Researcher: The target is ATP synthase subunit delta from a Candidatus Acetothermia bacterium, possibly just one domain of it, and the binder is a 72-residue minibinder.

Target: MRSREIAERYAAALYAVAQEEGITDAIEAELSAIVDAVRTIPDFDRFFTHPLIPREEKVSLLEEAFPESSEYVRNMIRLLVRNGREAYLDMIYDRFLAVRAEAEGITRVRVIAASPLTEEEKVRLKERLAEALRGPVRIEEVSDESLIAGVRLDVEGKVIDGTLRARLDALRGSLAR

Starting binder: MREELLRMLERLWKVFERYDERSEKNEKKGDDKEGRRIRRIVRLILRILYKFLEKMERREEREEEREDDDDQ

The two are predicted to dock like this:
């Protein structure tokens, strides 16, 4: 079974509907909230995929936990549970982000820092990266306490030439100050 | 099967207790929307697990009663 291909189909279908309805940001936020809970709560994945837990209880859990979710996300979850594909939620979210980035020309940048950035620092960083990369940017923050100071910027999906590298190096230098 | 679910219940109960303590501290700091959501989800999971384990226990009691009757 090619689980990545299945997750890609769900993600592409959900993205297509989200784009058509003009609610892509909302759908992404809904998926992010659900997946964050899956990743944060110990044993959530084992519970949610457990074959002895009735299907309707799994659906009811997510609908009660996320009452603001759109019918599109709710319908996808019902379909996943009906088809025994509960385990794909996390991968569907990752694939949704990738499908969106490709479709909208978003450059994904991992920011590896010794300590969490403030919200103001994130806003400034996103603006500067968008200027340096000449396009929309998504920041993924990763904490790495082994770093003594400063930040590391990993630009995913872009071929970095010398001019772009010089801009990114200048940006890293200004952040270290 | 039942043992696996029981272990899951016990672990999540400890998580719920730890989150309850931290939520009280974070409420003093202001908004703790993330903690409230996580606590709600864990409570819902615990409710489902408890209900299902109780149902399994009742089925086992009925099976034992039938076996006792057959032995007589």

What is the site like?

Modeller: It spans target helices and loops, with hydrophobic residues such as I41, F44, F47, L61 and F66 among charged ones such as D36, D43, R46, E57 and E64. Two binder helices lie against it. All structures and binding effects here are model predictions, and experiments might show something different.

Researcher: I'll name mutations on the binder, and contacts on the target. What about L12F with D69N? L12, in the first helix, only grazes I41, P42 and D43, and D69 has no stable contact.

Modeller: The pair is predicted to boost binding, and this variant becomes the incumbent, the design to beat. F12 rests against target I41, D43, F44 and F47, while N69 stays clear. The larger ring probably reaches hydrophobic surface that leucine misses, though neither mutation appears alone.

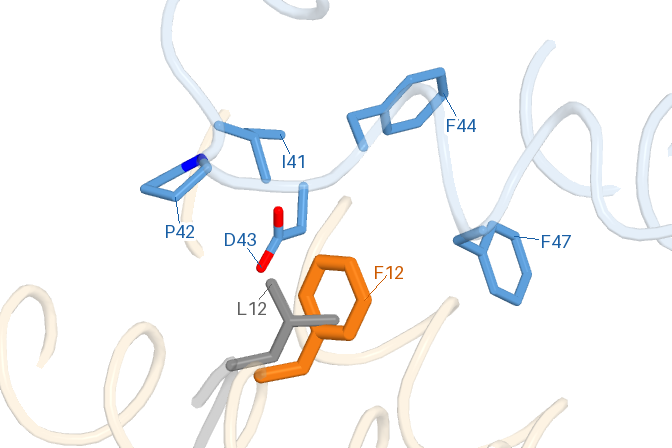
L12F near target I41, D43, F44 and F47, with the old side chain gray, the new one orange and target residues blue. In every panel, a dashed line is a polar contact in that particular model; some don't hold up in repeat predictions, and the text doesn't count them.

Researcher: And R18D with K51R? R18 brushes P42, while K51, in the second helix, forms a salt bridge with E57.

Modeller: They are predicted to be harmless but no help, so the incumbent stays. D18 makes no lasting contact, and R51 keeps the bridge, suggesting either positive side chain serves.

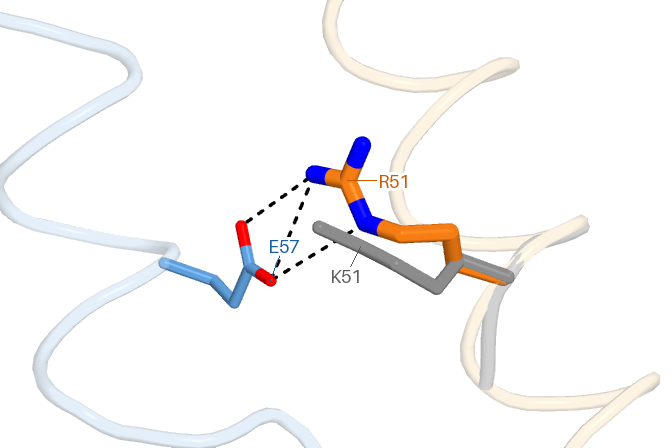
K51R beside target E57.

Researcher: How about L5I, E34D and R47Y? L5 lightly touches H50, L52 and I53, E34 has no stable partner, and R47 pairs with E64.

Modeller: Predicted binding hardly moves, and none is kept. I5 only grazes target I53, and D34 and Y47 hold no contact. The bridge to target E64 therefore seems dispensable here.

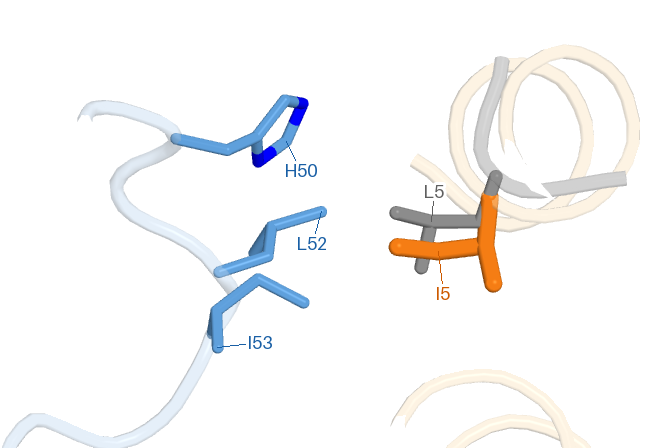
L5I with target H50, L52 and I53.

Researcher: Take I38L, I41V and E67V. I38 lies against A37, T40 and I41; binder I41 contacts target I41, F44, A65 and F66; E67 has no regular partner.

Modeller: This set is computed to be neutral, so it is dropped. L38 keeps the same partners, V41 loses only A65, and V67 stays clear. Similar aliphatic side chains apparently cover this patch about equally well.

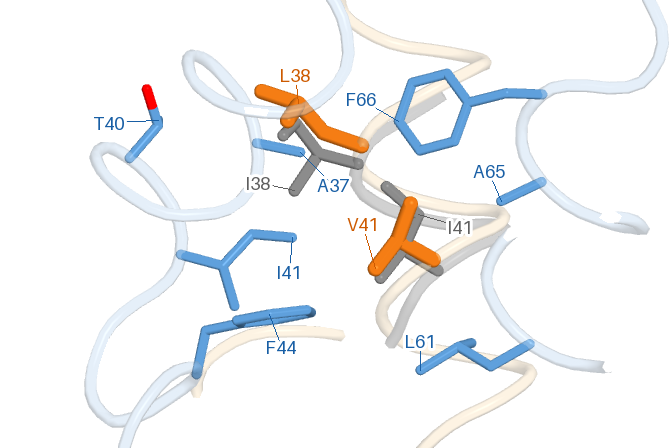
I41V and I38L among target A37, T40, I41, F44, A65 and F66.

Researcher: What of M8L, I38H and R40L? M8 leans on R46, F47 and H50, I38 on A37, T40 and I41, and R40 hydrogen-bonds to the E64 backbone.

Modeller: Together they are predicted to be helpful, and all three carry forward. L8 keeps only R46, H38 retains its predecessor's partners, and L40 just skims E64 and A65. Binder I48 gains target L61, but other packing is lost, so the contacts don't explain the gain.

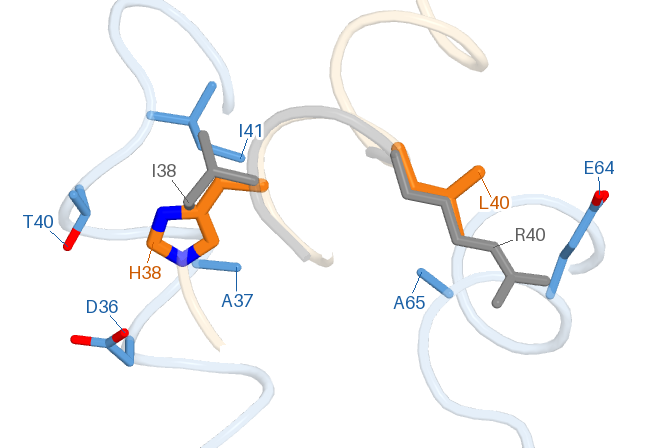
I38H and R40L near target D36, A37, T40, I41, E64 and A65.

Researcher: Consider L8E, R37Q and I41W. L8 rests on R46. R37 bonds to the A65 backbone, lies against F66 and bridges to E68. Binder I41 sits on target I41, F44, A65 and F66.

Modeller: That variant is predicted to diminish binding and is discarded. E8 gains a salt bridge with R46, and W41 reaches further, to target residues including L61 and L62, but Q37 only grazes A65 and F66. Losing arginine's polar contacts may be the cost, or tryptophan may crowd the patch.

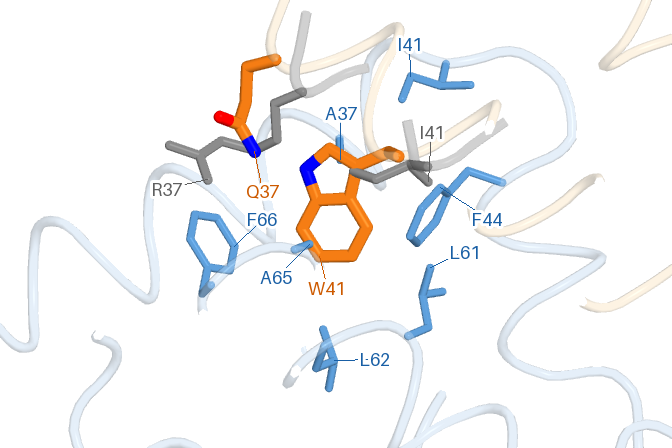
I41W and R37Q with target I41, F44, L61, L62, A65 and F66.

Researcher: And E34D, I41W and I48F? E34 is near the like-charged D36, binder I41 occupies its hydrophobic patch, and I48 contacts F47, I53, E57 and L61.

Modeller: They are computed to be strongly unfavorable, leaving the incumbent in place. No reliable binding arrangement emerges, so there are no new contacts to read. Two bulky rings might overfill the interface.

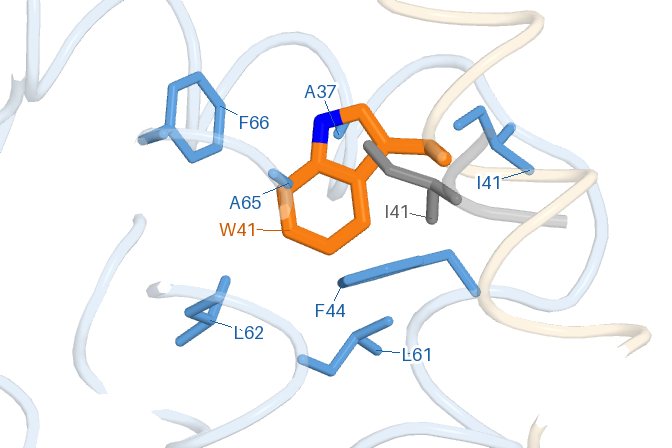
I41W among target I41, F44, L61, A65 and F66.

Researcher: What about I41E with R47T? Binder I41 covers target I41, F44, A65 and F66, and R47 bridges to E64.

Modeller: These are predicted to diminish binding sharply and are rejected. The complex has no dependable structure. Since an earlier variant tolerates losing that bridge, the likelier cause is a charge buried among hydrophobic residues.

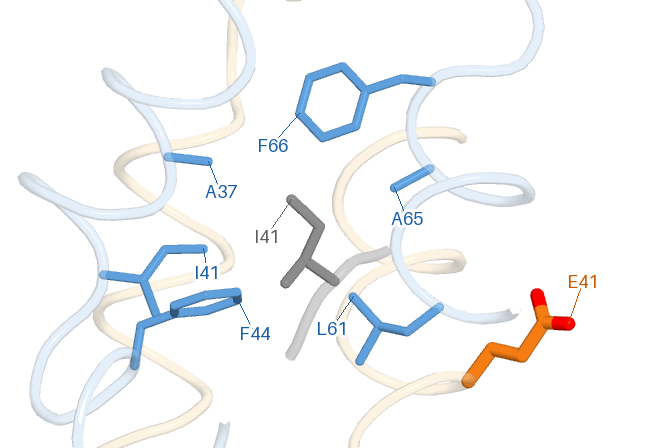
I41E, overlaid on the earlier design's pose, near target I41, F44, A65 and F66.

Researcher: Suppose I41W comes with I48V. The first isoleucine sits on the patch around F44 and F66, the second on F47, I53, E57 and L61.

Modeller: The pair is predicted to be very harmful and is also set aside. Again the binder has no trustworthy placement. Every variant with W41 fares worse, whatever accompanies it, which points to excess bulk there without isolating it.

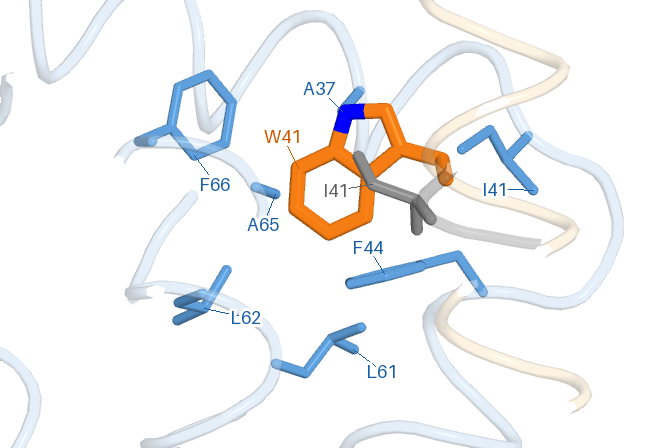
I41W with target I41, F44, L61, L62, A65 and F66.

Researcher: How does H38Y do alone? H38 touches target A37, T40 and I41.

Modeller: It is predicted to be harmless, without a gain, so histidine stays. Y38 meets the same three residues, suggesting this position has room for different shapes.

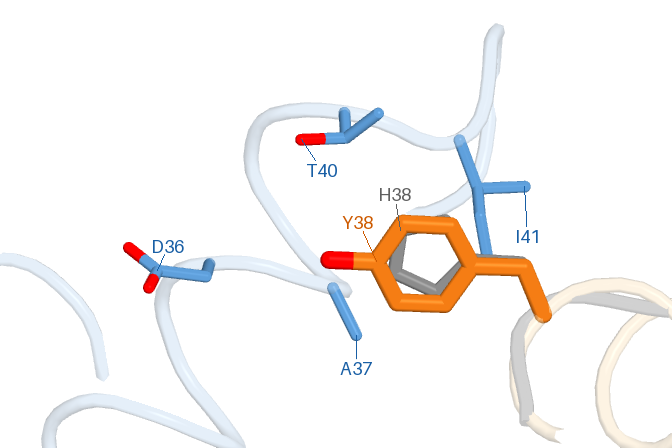
H38Y beside target D36, A37, T40 and I41.

Researcher: And F12V with R37Y? F12 now lies on D43 and F47, while R37 engages A65, F66 and E68.

Modeller: A steep loss of binding is predicted, and neither is adopted. No convincing complex forms. Valine probably reaches too little surface, and tyrosine cannot make a salt bridge, but their shares can't be separated.

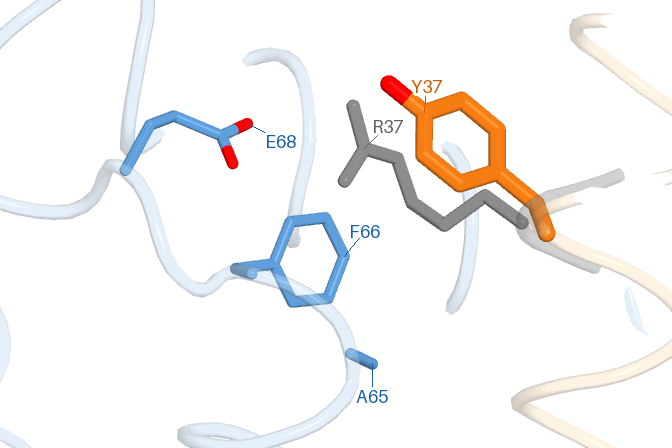
R37Y, superimposed on the earlier design's pose, near target A65, F66 and E68.

Researcher: What about M1L? M1, in the binder's opening loop, just brushes target L52.

Modeller: The computed effect is negligible, so M1 remains. L1 does settle against H50 and L52, but contacts at a possibly mobile chain end may count for little.

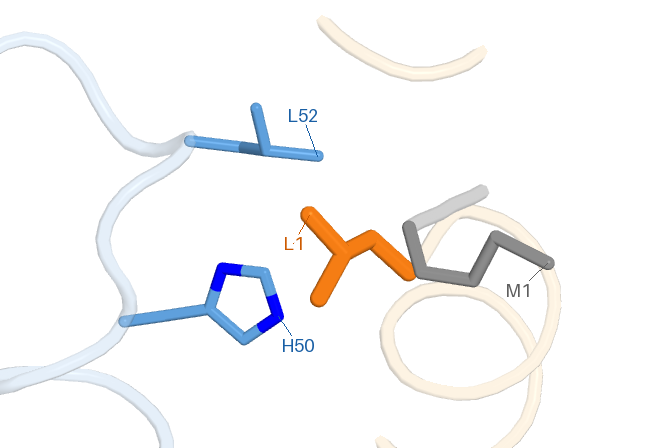
M1L with target H50 and L52.

Researcher: And E34R? E34 sits close to target D36, which is also negative.

Modeller: This is computed to be favorable and gives a new incumbent. R34 forms a salt bridge with D36. As the only mutation, it earns the credit, most likely by turning repulsion into attraction.

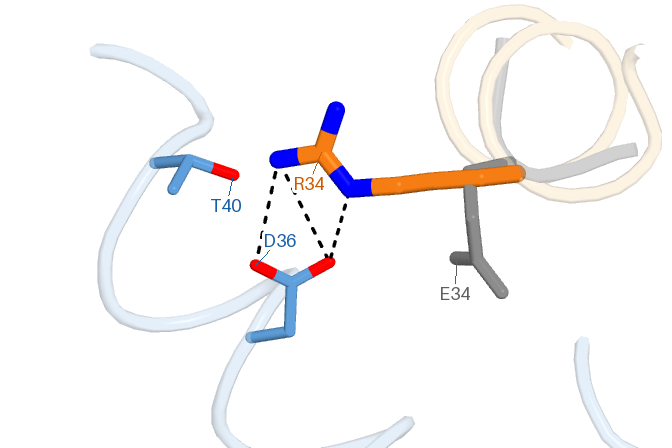
E34R near target D36 and T40.

Researcher: How about V15T with F52N? V15 rests on P42, and binder F52 on target L52 and P54.

Modeller: Both carry forward, as the variant is predicted to boost binding. T15 keeps P42, while N52 gives up L52, retains P54 and hydrogen-bonds to E57. An amide plausibly suits this partly polar spot, though T15 may contribute.

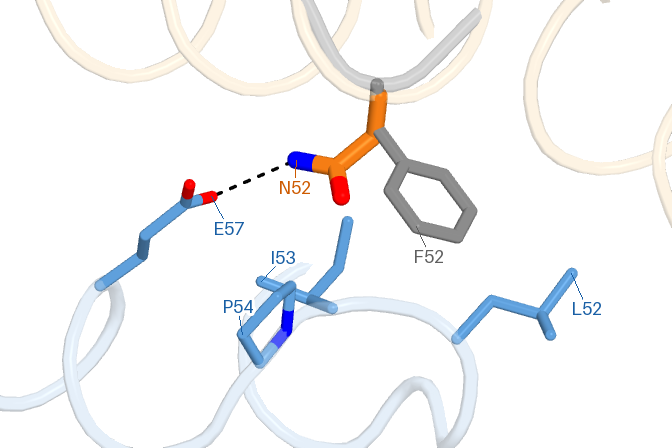
F52N beside target L52, I53, P54 and E57.

Researcher: Take L8A with N52F. L8 contacts R46, and N52 touches P54 and bonds to E57.

Modeller: The combination is computed to be unfavorable, so the incumbent holds. A8 loses its contact, and F52 meets only target L52. Binder E4 and L5 also lose target H50. That fits a preference for N52, but shrinking L8 may loosen the first helix too.

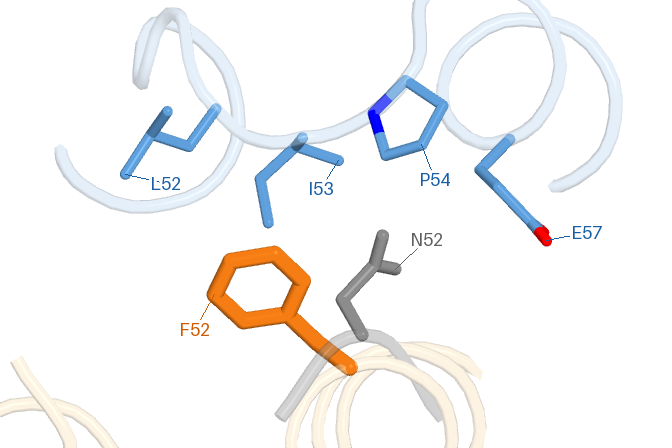
N52F with target L52, I53, P54 and E57.

Researcher: What does R7D do? R7, in the first helix, has no stable target contact.

Modeller: It is predicted to make little difference and isn't retained. D7 does form a salt bridge with target R46, but an exposed ion pair may only repay the cost of shedding water.

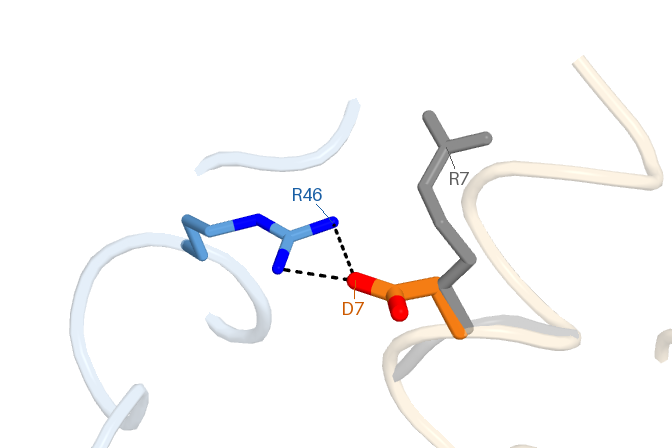
R7D beside target R46.

Researcher: And M1N, Y19F and E27R? M1 grazes H50 and L52, Y19 skims T40, I41 and P42, and E27 holds no contact.

Modeller: They are computed to be neutral, and the incumbent stands. N1 remains marginal, R27 stays clear, and F19 rests on target I41. These positions are probably too peripheral to matter much.

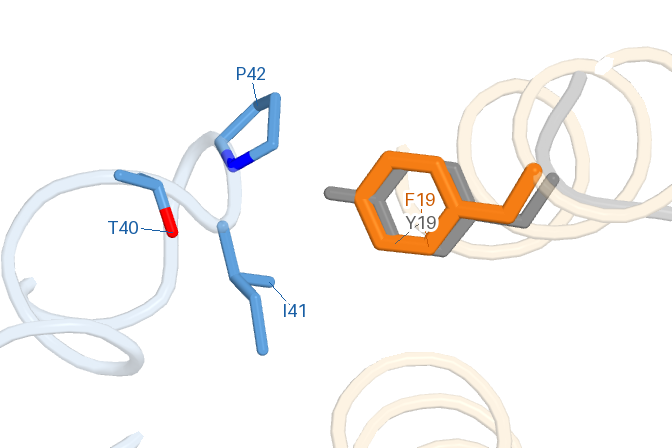
Y19F near target T40, I41 and P42.

Researcher: Which design comes out best?

Modeller: The one carrying M8L, L12F, V15T, E34R, I38H, R40L, F52N and D69N. It is predicted to bind far better than the start, with a confidently modelled interface.

Its sequence: MREELLRLLERFWKTFERYDERSEKNEKKGDDKRGRRHRLIVRLILRILYKNLEKMERREEREEEREDNDDQ

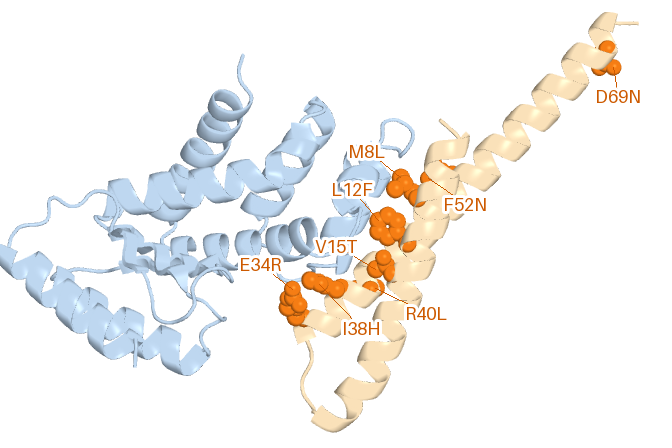
The whole final complex, with the target pale blue, the binder pale orange and side chains that differ from the start as orange spheres.

Researcher: So what does this target want from a binder?

Modeller: The predictions favor a hydrophobic center: modest aliphatic side chains at binder 41, 44, 45, 48 and 49 over target I41, F44, F47, L61 and F66, with phenylalanine at binder 12 against target F47 and leucine at binder 8 against target R46.

Around that, they favor partners for the target's acids: binder R34 for D36, R37 for E68 and the A65 backbone, lysine or arginine at 51 for E57, and N52 hydrogen-bonding to E57. Only R34's benefit is isolated, and binder 38 accepts several side chains.

They argue against tryptophan or glutamate at binder 41, replacing binder R37, shrinking binder 8 or 12, and placing an acid opposite target D36, although most of those warnings rest on combined mutations. Extra contacts at binder 1, 7 or 19 bring no clear predicted gain.